User: The target is a bacteriocin immunity protein from Lactobacillaceae.

Target sequence: MDHGHKDLSTISTLISELPKTKKFKEESDFKALYLYLKNELQGDYIPVIINNMAKKISSYLMTHNYSAPKELLDLQKELLKLNTKQNSLRHLPFLFNIY

Starting antibody Fv: VH: QVQLVQSGAEVKKPGASVKVSCKASGYTFTDYVINWMRQAPGQGLEWMGWIIVFNKKAKYADKFQGRVTFTLDTSISTAYMELSRLRSDDTAVYYCARMDLQGLYFDYWGQGTLVTVSS VL: DVVMTQSPLSLPVTLGQPASISCRSSQSLVQPNGETYLHWYLQKPGQSPQLLIYKVSNRASGVPDRFSGSGSGTDFTLKISRVEAEDVGVYYCMQSPGATMTFGQGTKLEIK

Co-folded model of the target and the binder:
Amino acid sequence: MDHGHKDLSTISTLISELPKTKKFKEESDFKALYLYLKNELQGDYIPVIINNMAKKISSYLMTHNYSAPKELLDLQKELLKLNTKQNSLRHLPFLFNIY
Amino acid sequence: QVQLVQSGAEVKKPGASVKVSCKASGYTFTDYVINWMRQAPGQGLEWMGWIIVFNKKAKYADKFQGRVTFTLDTSISTAYMELSRLRSDDTAVYYCARMDLQGLYFDYWGQGTLVTVSS
Amino acid sequence: DVVMTQSPLSLPVTLGQPASISCRSSQSLVQPNGETYLHWYLQKPGQSPQLLIYKVSNRASGVPDRFSGSGSGTDFTLKISRVEAEDVGVYYCMQSPGATMTFGQGTKLEIK
């Protein structure tokens, strides 16, 4: 079952679009957000990775009047979808999700 | 169990300042946002602003901008609200509440702190 | 600023009967991420407010299923299928699109 790896691949692709934005070139807070998200991909436990990314994006939006490039909003939408999906599935220990 | 415990009632004179504390327990303080509300006698709820605990960034409602300051002491899981240049119409019960970062709702509230401003 | 308007402001209800509270926003509460951040709180006499419903229709933990929320865009409703004595208090809707938070004026529910 490589469902979790496909989810991270999709998220990684969406994150890779952030440096292409005008906001990335102009705003240090947005650059810092990107660096945080890239670092989070190196974690080991997918539900925690998704939750941490979603929290950080929400915090950024709150401090920027909920104004952001489409690329960030697309990423947020995907992360929220994945969080809902994981909450509706029975939680399985990390050991049983080995592909 | 999640708890927010506020400091006790205060009586102040016009022109003074008040600082209300909100001590959090039972959860990871840095994972949430603290919001402050007030409620004048017989009136509805009024939002004053929020502070994001992990980065200490705050937003204040326009009405309170320049008079209110939110601070934190993360070593004791405590948030503070300071309101300056008090007026009689600042008499209210002041509440802190924890906000979920994903759903943006207030799931746990402090017990409230009555601040009375009278000459 | 988003204005939240509740109706009615006073709601006397016969015990065991249904109740319905309306909340209307001055602009759409749907955010660009597709979420609608509309929540309901109950403040019982002498108590702090407590969360009832979050994101339009989700009941908070421990809230009885006689409470339900619905609506979209600018128009939202809280329903109580059968009012009980413990439901007395003031009901507030709130929007939370990140930059500011706004409460409705409150609806005082009383048993007549």

All structures and outcomes here are computed predictions, with no binding measurements behind them.

Numbering each chain sequentially, what does VH F54V do?

Expert: VH F54V is predicted to diminish binding. In the starting design, this CDR-H2 phenylalanine lies against target K56 and S59. The mutant cannot be placed reliably on the target, so its contacts are unknown, but valine may be too short to reach those residues. The starting design remains the baseline.

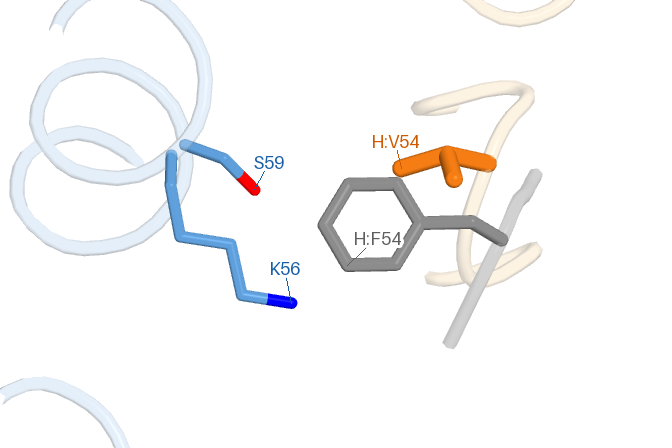
VH F54V beside target K56 and S59, with the old side chain in gray, the new one in orange and target residues in blue. Here and below, any dashes link polar atoms that lie close in one sampled model; the discussion ignores those that don't recur across predictions.

User: What about VH I52L?

Expert: VH I52L ranks lower and is not kept. The isoleucine, also in CDR-H2, rests against target S59, while the leucine mutant has no dependable binding position. The two side chains are equal in size and similarly hydrophobic, which suggests that shape matters here.

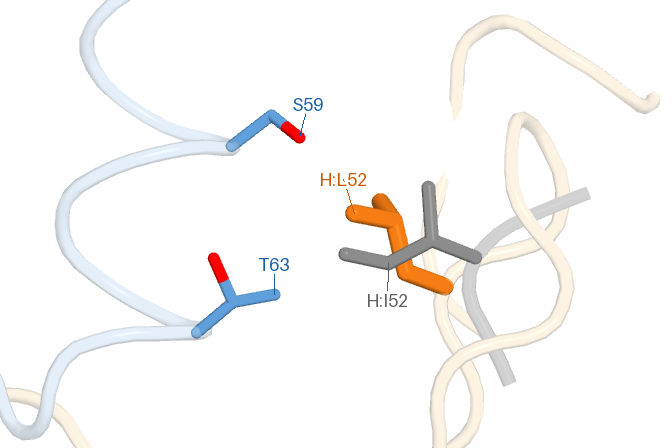
VH I52L with target S59 and T63.

User: How does VH K59M fare?

Expert: VH K59M is predicted to be harmless, but brings no gain. This CDR-H2 lysine only grazes target N65. With methionine, the antibody shifts and the residue has no consistent partner, so the lysine's charge probably contributes little. The baseline stays as it is.

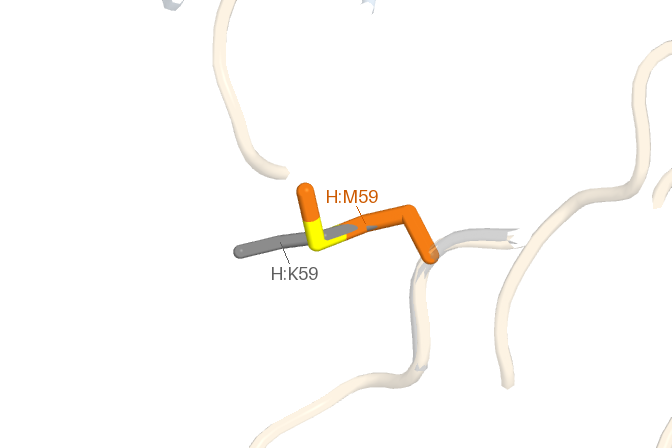
VH K59M, with the old binder overlaid on the new pose.

User: And VL P97L?

Expert: VL P97L is predicted to boost binding and becomes the baseline. The CDR-L3 proline makes marginal contact with target Y66, and the leucine makes no lasting target contact, so direct interactions do not explain the gain. The antibody does sit differently, perhaps because removing proline's backbone constraint lets the loop settle another way.

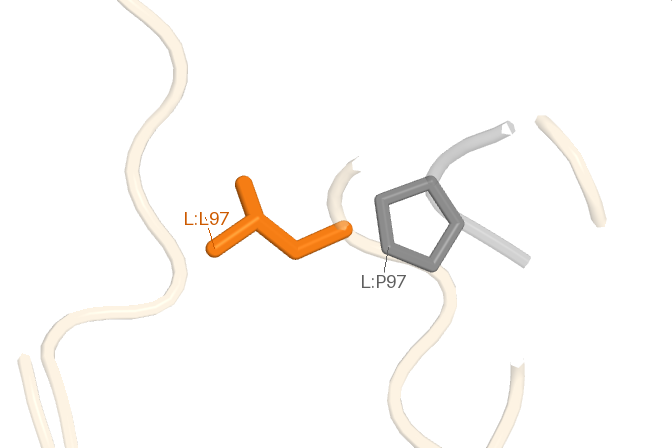
Close-up of VL P97L.

User: With that leucine in place, what does VL A99G do?

Expert: VL A99G leaves predicted binding about the same, so alanine stays. This CDR-L3 alanine touches target M62, whereas glycine, in a shifted complex, just brushes target Y66. The methyl group seems dispensable in this setting.

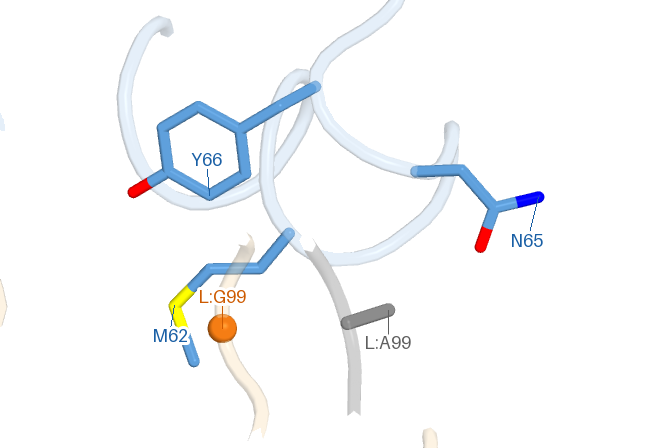
VL A99G with target M62, N65 and Y66.

User: What happens with VH I52F?

Expert: VH I52F is a much poorer predicted binder and is set aside. In the current baseline, the isoleucine fits against target S59 and M62. No trustworthy arrangement emerges with phenylalanine, whose rigid ring may be too bulky for the space beside this target helix.

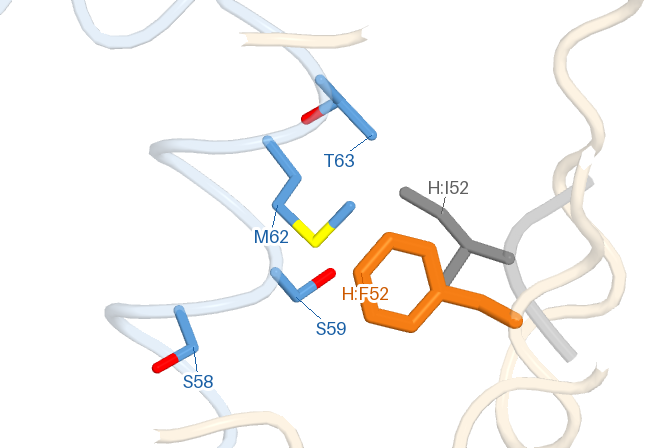
VH I52F with target S58, S59, M62 and T63.

User: How about VH D31H?

Expert: Predicted binding is weaker with VH D31H. The CDR-H1 aspartate forms a salt bridge with target K55, and histidine lacks the negative charge for that pairing. This is a plausible cause, though the mutant's placement is too uncertain to confirm it. The baseline keeps aspartate.

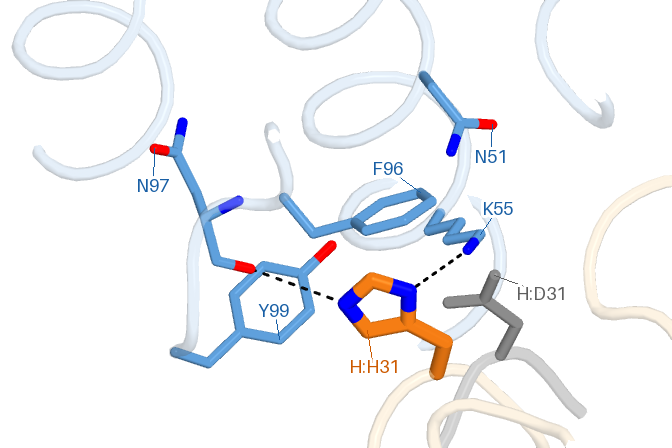
VH D31H with target N51, K55, F96, N97 and Y99.

User: What is the effect of VH I52T?

Expert: VH I52T ranks far lower, so isoleucine stays. Threonine also branches close to the backbone, but it is smaller and carries a hydroxyl, so it probably offers too little nonpolar surface where isoleucine meets target S59 and M62. Its own contacts cannot be read, because the modelled complex is unreliable.

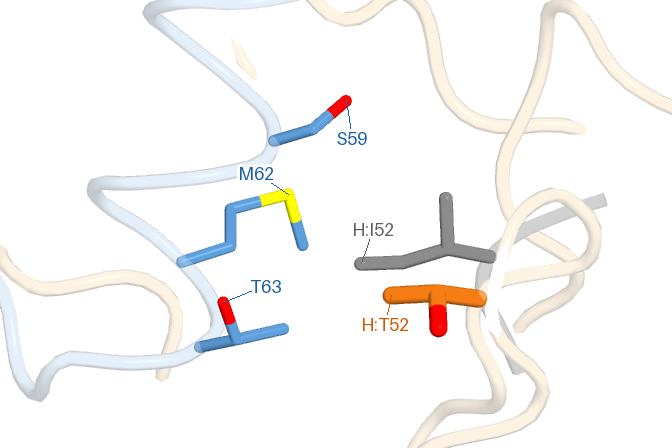
VH I52T with target S59, M62 and T63.

User: What does VH Q102L do?

Expert: VH Q102L is predicted to boost binding greatly, and it joins VL P97L in the baseline. The CDR-H3 glutamine hydrogen-bonds to target S58 and lies against target L80. Leucine gives up the hydrogen bond and nestles among target A54, K55 and L80. A methyl group, a lysine's hydrocarbon stem and another leucine can form a nonpolar patch, which likely suits leucine better than a polar amide.

The antibody also moves, bringing VL N33 against target Q76, K77 and L80. The salt bridge between VH D31 and target K55 is lost, so it appears unnecessary in this arrangement.

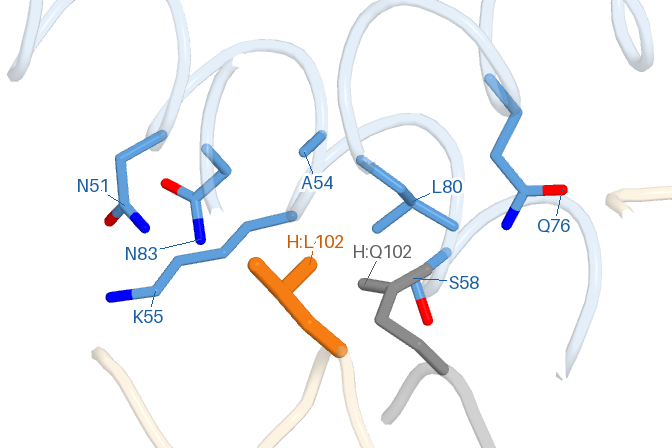
VH Q102L with target N51, A54, K55, S58, Q76, L80 and N83.

User: How does VH M99K compare?

Expert: VH M99K is predicted to be very harmful and is dropped. The CDR-H3 methionine only skims target M62 in this baseline, and the lysine mutant finds no convincing position on the target. So light a contact hardly explains the loss. Possibly a charge is costly in this partly enclosed spot, or disturbs the loop.

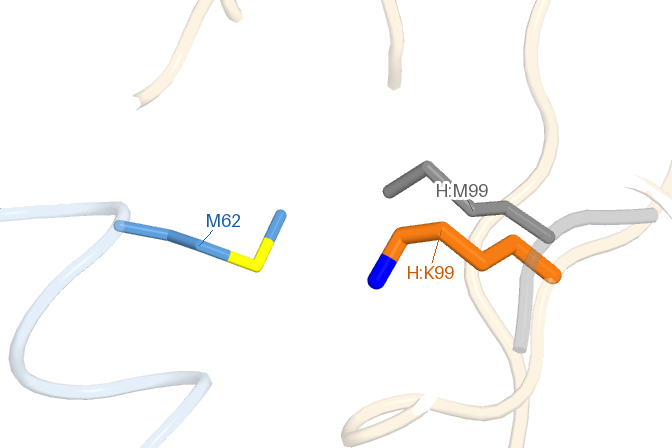
VH M99K, overlaid on the earlier design's pose, beside target M62.

User: What about VH K59T/VL N33Q?

Expert: Predicted binding is far weaker with VH K59T/VL N33Q, and neither mutation is kept. VH K59 makes only glancing contact with target N65, whereas VL N33, in CDR-L1, hydrogen-bonds to target Q76 and sits against Q76, K77 and L80. That makes the longer glutamine the likelier culprit, but the mutant's placement is uncertain and the two effects cannot be separated.

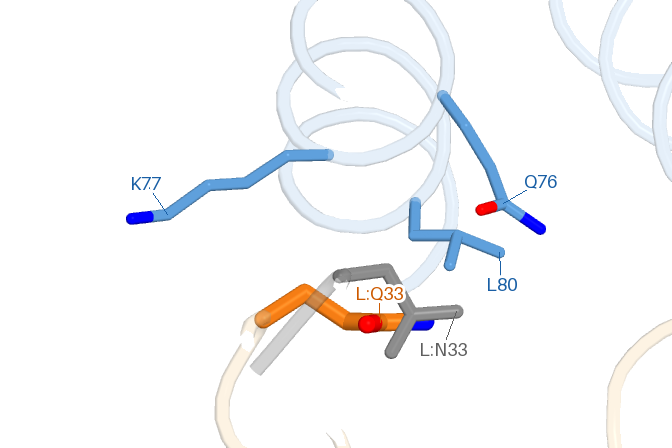
VL N33Q with target Q76, K77 and L80.

User: And VH L104N/VL N33D?

Expert: VH L104N/VL N33D ranks lower, leaving the baseline unchanged. In CDR-H3, the leucine's faint contacts with target S58, M62 and Y66 give way to a hydrogen bond from asparagine to Y66. On VL, aspartate still touches target L80 but loses Q76 and K77, including the hydrogen bond.

Elsewhere, VH F54 meets target K56 and VH K57 forms a salt bridge with target D29, while VL A99 loses target Y66. Aspartate lacks asparagine's hydrogen-bond donor, which may matter at Q76, though either mutation could be responsible.

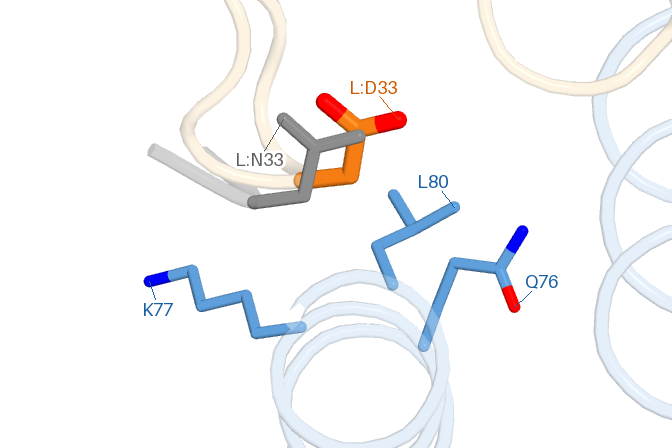
VL N33D with target Q76, K77 and L80.

User: What happens with VH F54E/VL L97V?

Expert: VH F54E/VL L97V is a better predicted binder, and both mutations enter the baseline. Where phenylalanine leans on target S59, glutamate instead forms a salt bridge with target K56. Neither leucine nor valine at VL 97 makes persistent target contact. The new charge pair is a plausible source of the gain, but an indirect contribution from valine cannot be excluded.

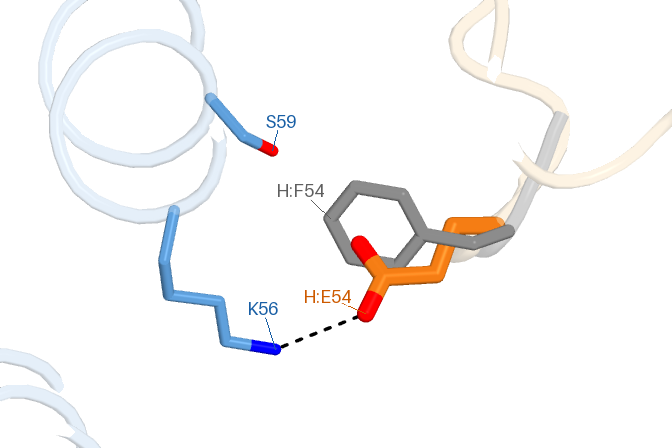
VH F54E with target K56 and S59.

User: How does VL N33W fare?

Expert: VL N33W ranks about level with the baseline, so asparagine stays. The asparagine hydrogen-bonds to target Q76 and touches Q76 and L80. Tryptophan loses that bond but spreads across target L61, Y66, Q76, K77 and L80, while VL A99 loses its contact with target Y66. The broader packing may simply offset what is given up.

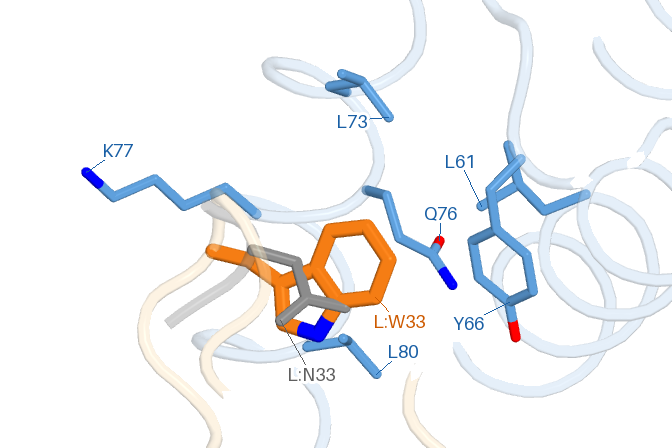
VL N33W with target L61, Y66, L73, Q76, K77 and L80.

User: What does VH L101P do?

Expert: VH L101P is predicted to diminish binding sharply and is not carried forward. The CDR-H3 leucine lies along target K55 and S58, and its backbone hydrogen-bonds to S58. Proline retains a backbone bond but loses the packing, and the antibody shifts.

VH E54 loses its salt bridge with target K56, VH K57 leaves target T63, and VH L102 leaves target K55. New backbone hydrogen bonds from VH L102 to target S58 and Y66, and contact between VH D31 and target K55, apparently fail to compensate. Proline's ring may both cover less surface and reshape the loop.

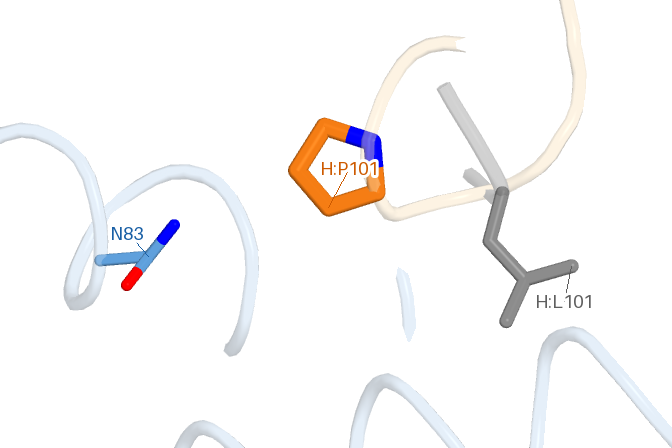
VH L101P with target N83, the old binder overlaid on the new pose.

User: And VH I52Q?

Expert: VH I52Q is a far poorer predicted binder, so the baseline holds. Isoleucine rests on target M62, whereas glutamine touches and hydrogen-bonds to target S59. In the shifted complex, VH D31 meets target K55, VH K59 hydrogen-bonds to target N65, and VH L102 gains a backbone hydrogen bond to target Q76.

However, the salt bridge from VH E54 to target K56 breaks, and VH K57 and L102 lose target T63 and K55, respectively. Extra hydrogen bonds seem a poor exchange for the nonpolar fit and the orientation it supports.

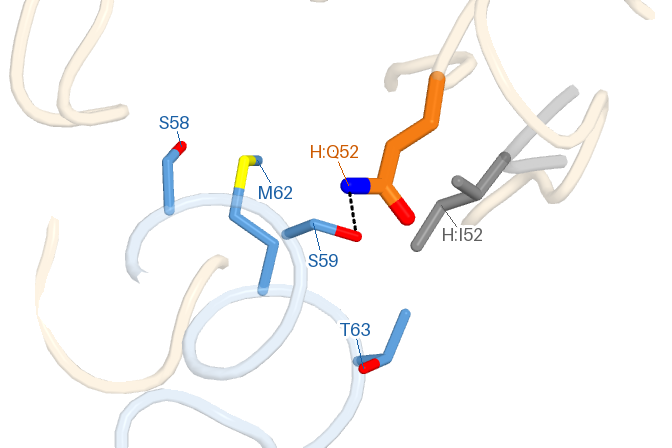
VH I52Q with target S58, S59, M62 and T63.

User: Which design ranks highest overall, and what does this target want from a binder?

Expert: The top design carries VH F54E/VH Q102L/VL P97V relative to the start. Its predicted binding is far stronger, and its interface is modelled with confidence.

Final Fv: VH: QVQLVQSGAEVKKPGASVKVSCKASGYTFTDYVINWMRQAPGQGLEWMGWIIVENKKAKYADKFQGRVTFTLDTSISTAYMELSRLRSDDTAVYYCARMDLLGLYFDYWGQGTLVTVSS VL: DVVMTQSPLSLPVTLGQPASISCRSSQSLVQPNGETYLHWYLQKPGQSPQLLIYKVSNRASGVPDRFSGSGSGTDFTLKISRVEAEDVGVYYCMQSVGATMTFGQGTKLEIK

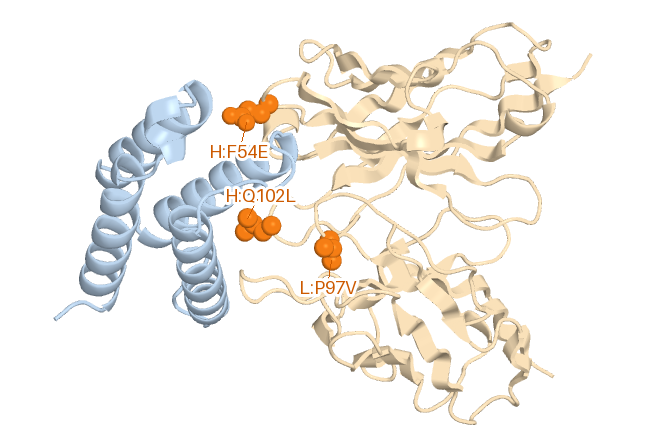
The whole final complex, with the target in pale blue, the binder in pale orange and side chains that differ from the start as orange spheres.

The predictions favor well-fitted nonpolar side chains against the target's helices. VH V33, W50, I52 and M99 gather around target M62, joined by VL A99. At VH 52, isoleucine outranks leucine, phenylalanine, threonine and glutamine. In CDR-H3, leucine is favored at VH 101, against target K55 and S58, and at VH 102, against target A54, K55 and L80.

Around that core, the top design pairs VH E54 with target K56 and VH K57 with target D29, although neither salt bridge is tested alone. VL 33 suits asparagine, which hydrogen-bonds to target Q76, or tryptophan, which packs more broadly. At VL 97, leucine is favored over proline despite lacking a stable contact, and valine appears compatible.

The predictions argue against replacing VH I52, or placing lysine at VH 99, proline at VH 101, valine at VH 54 or, in the earlier pose, histidine at VH 31. Glutamine and aspartate at VL 33 are suspect, though seen only in double mutants. Added hydrogen bonds alone are no sign of stronger predicted binding, especially when they come at the cost of nonpolar packing.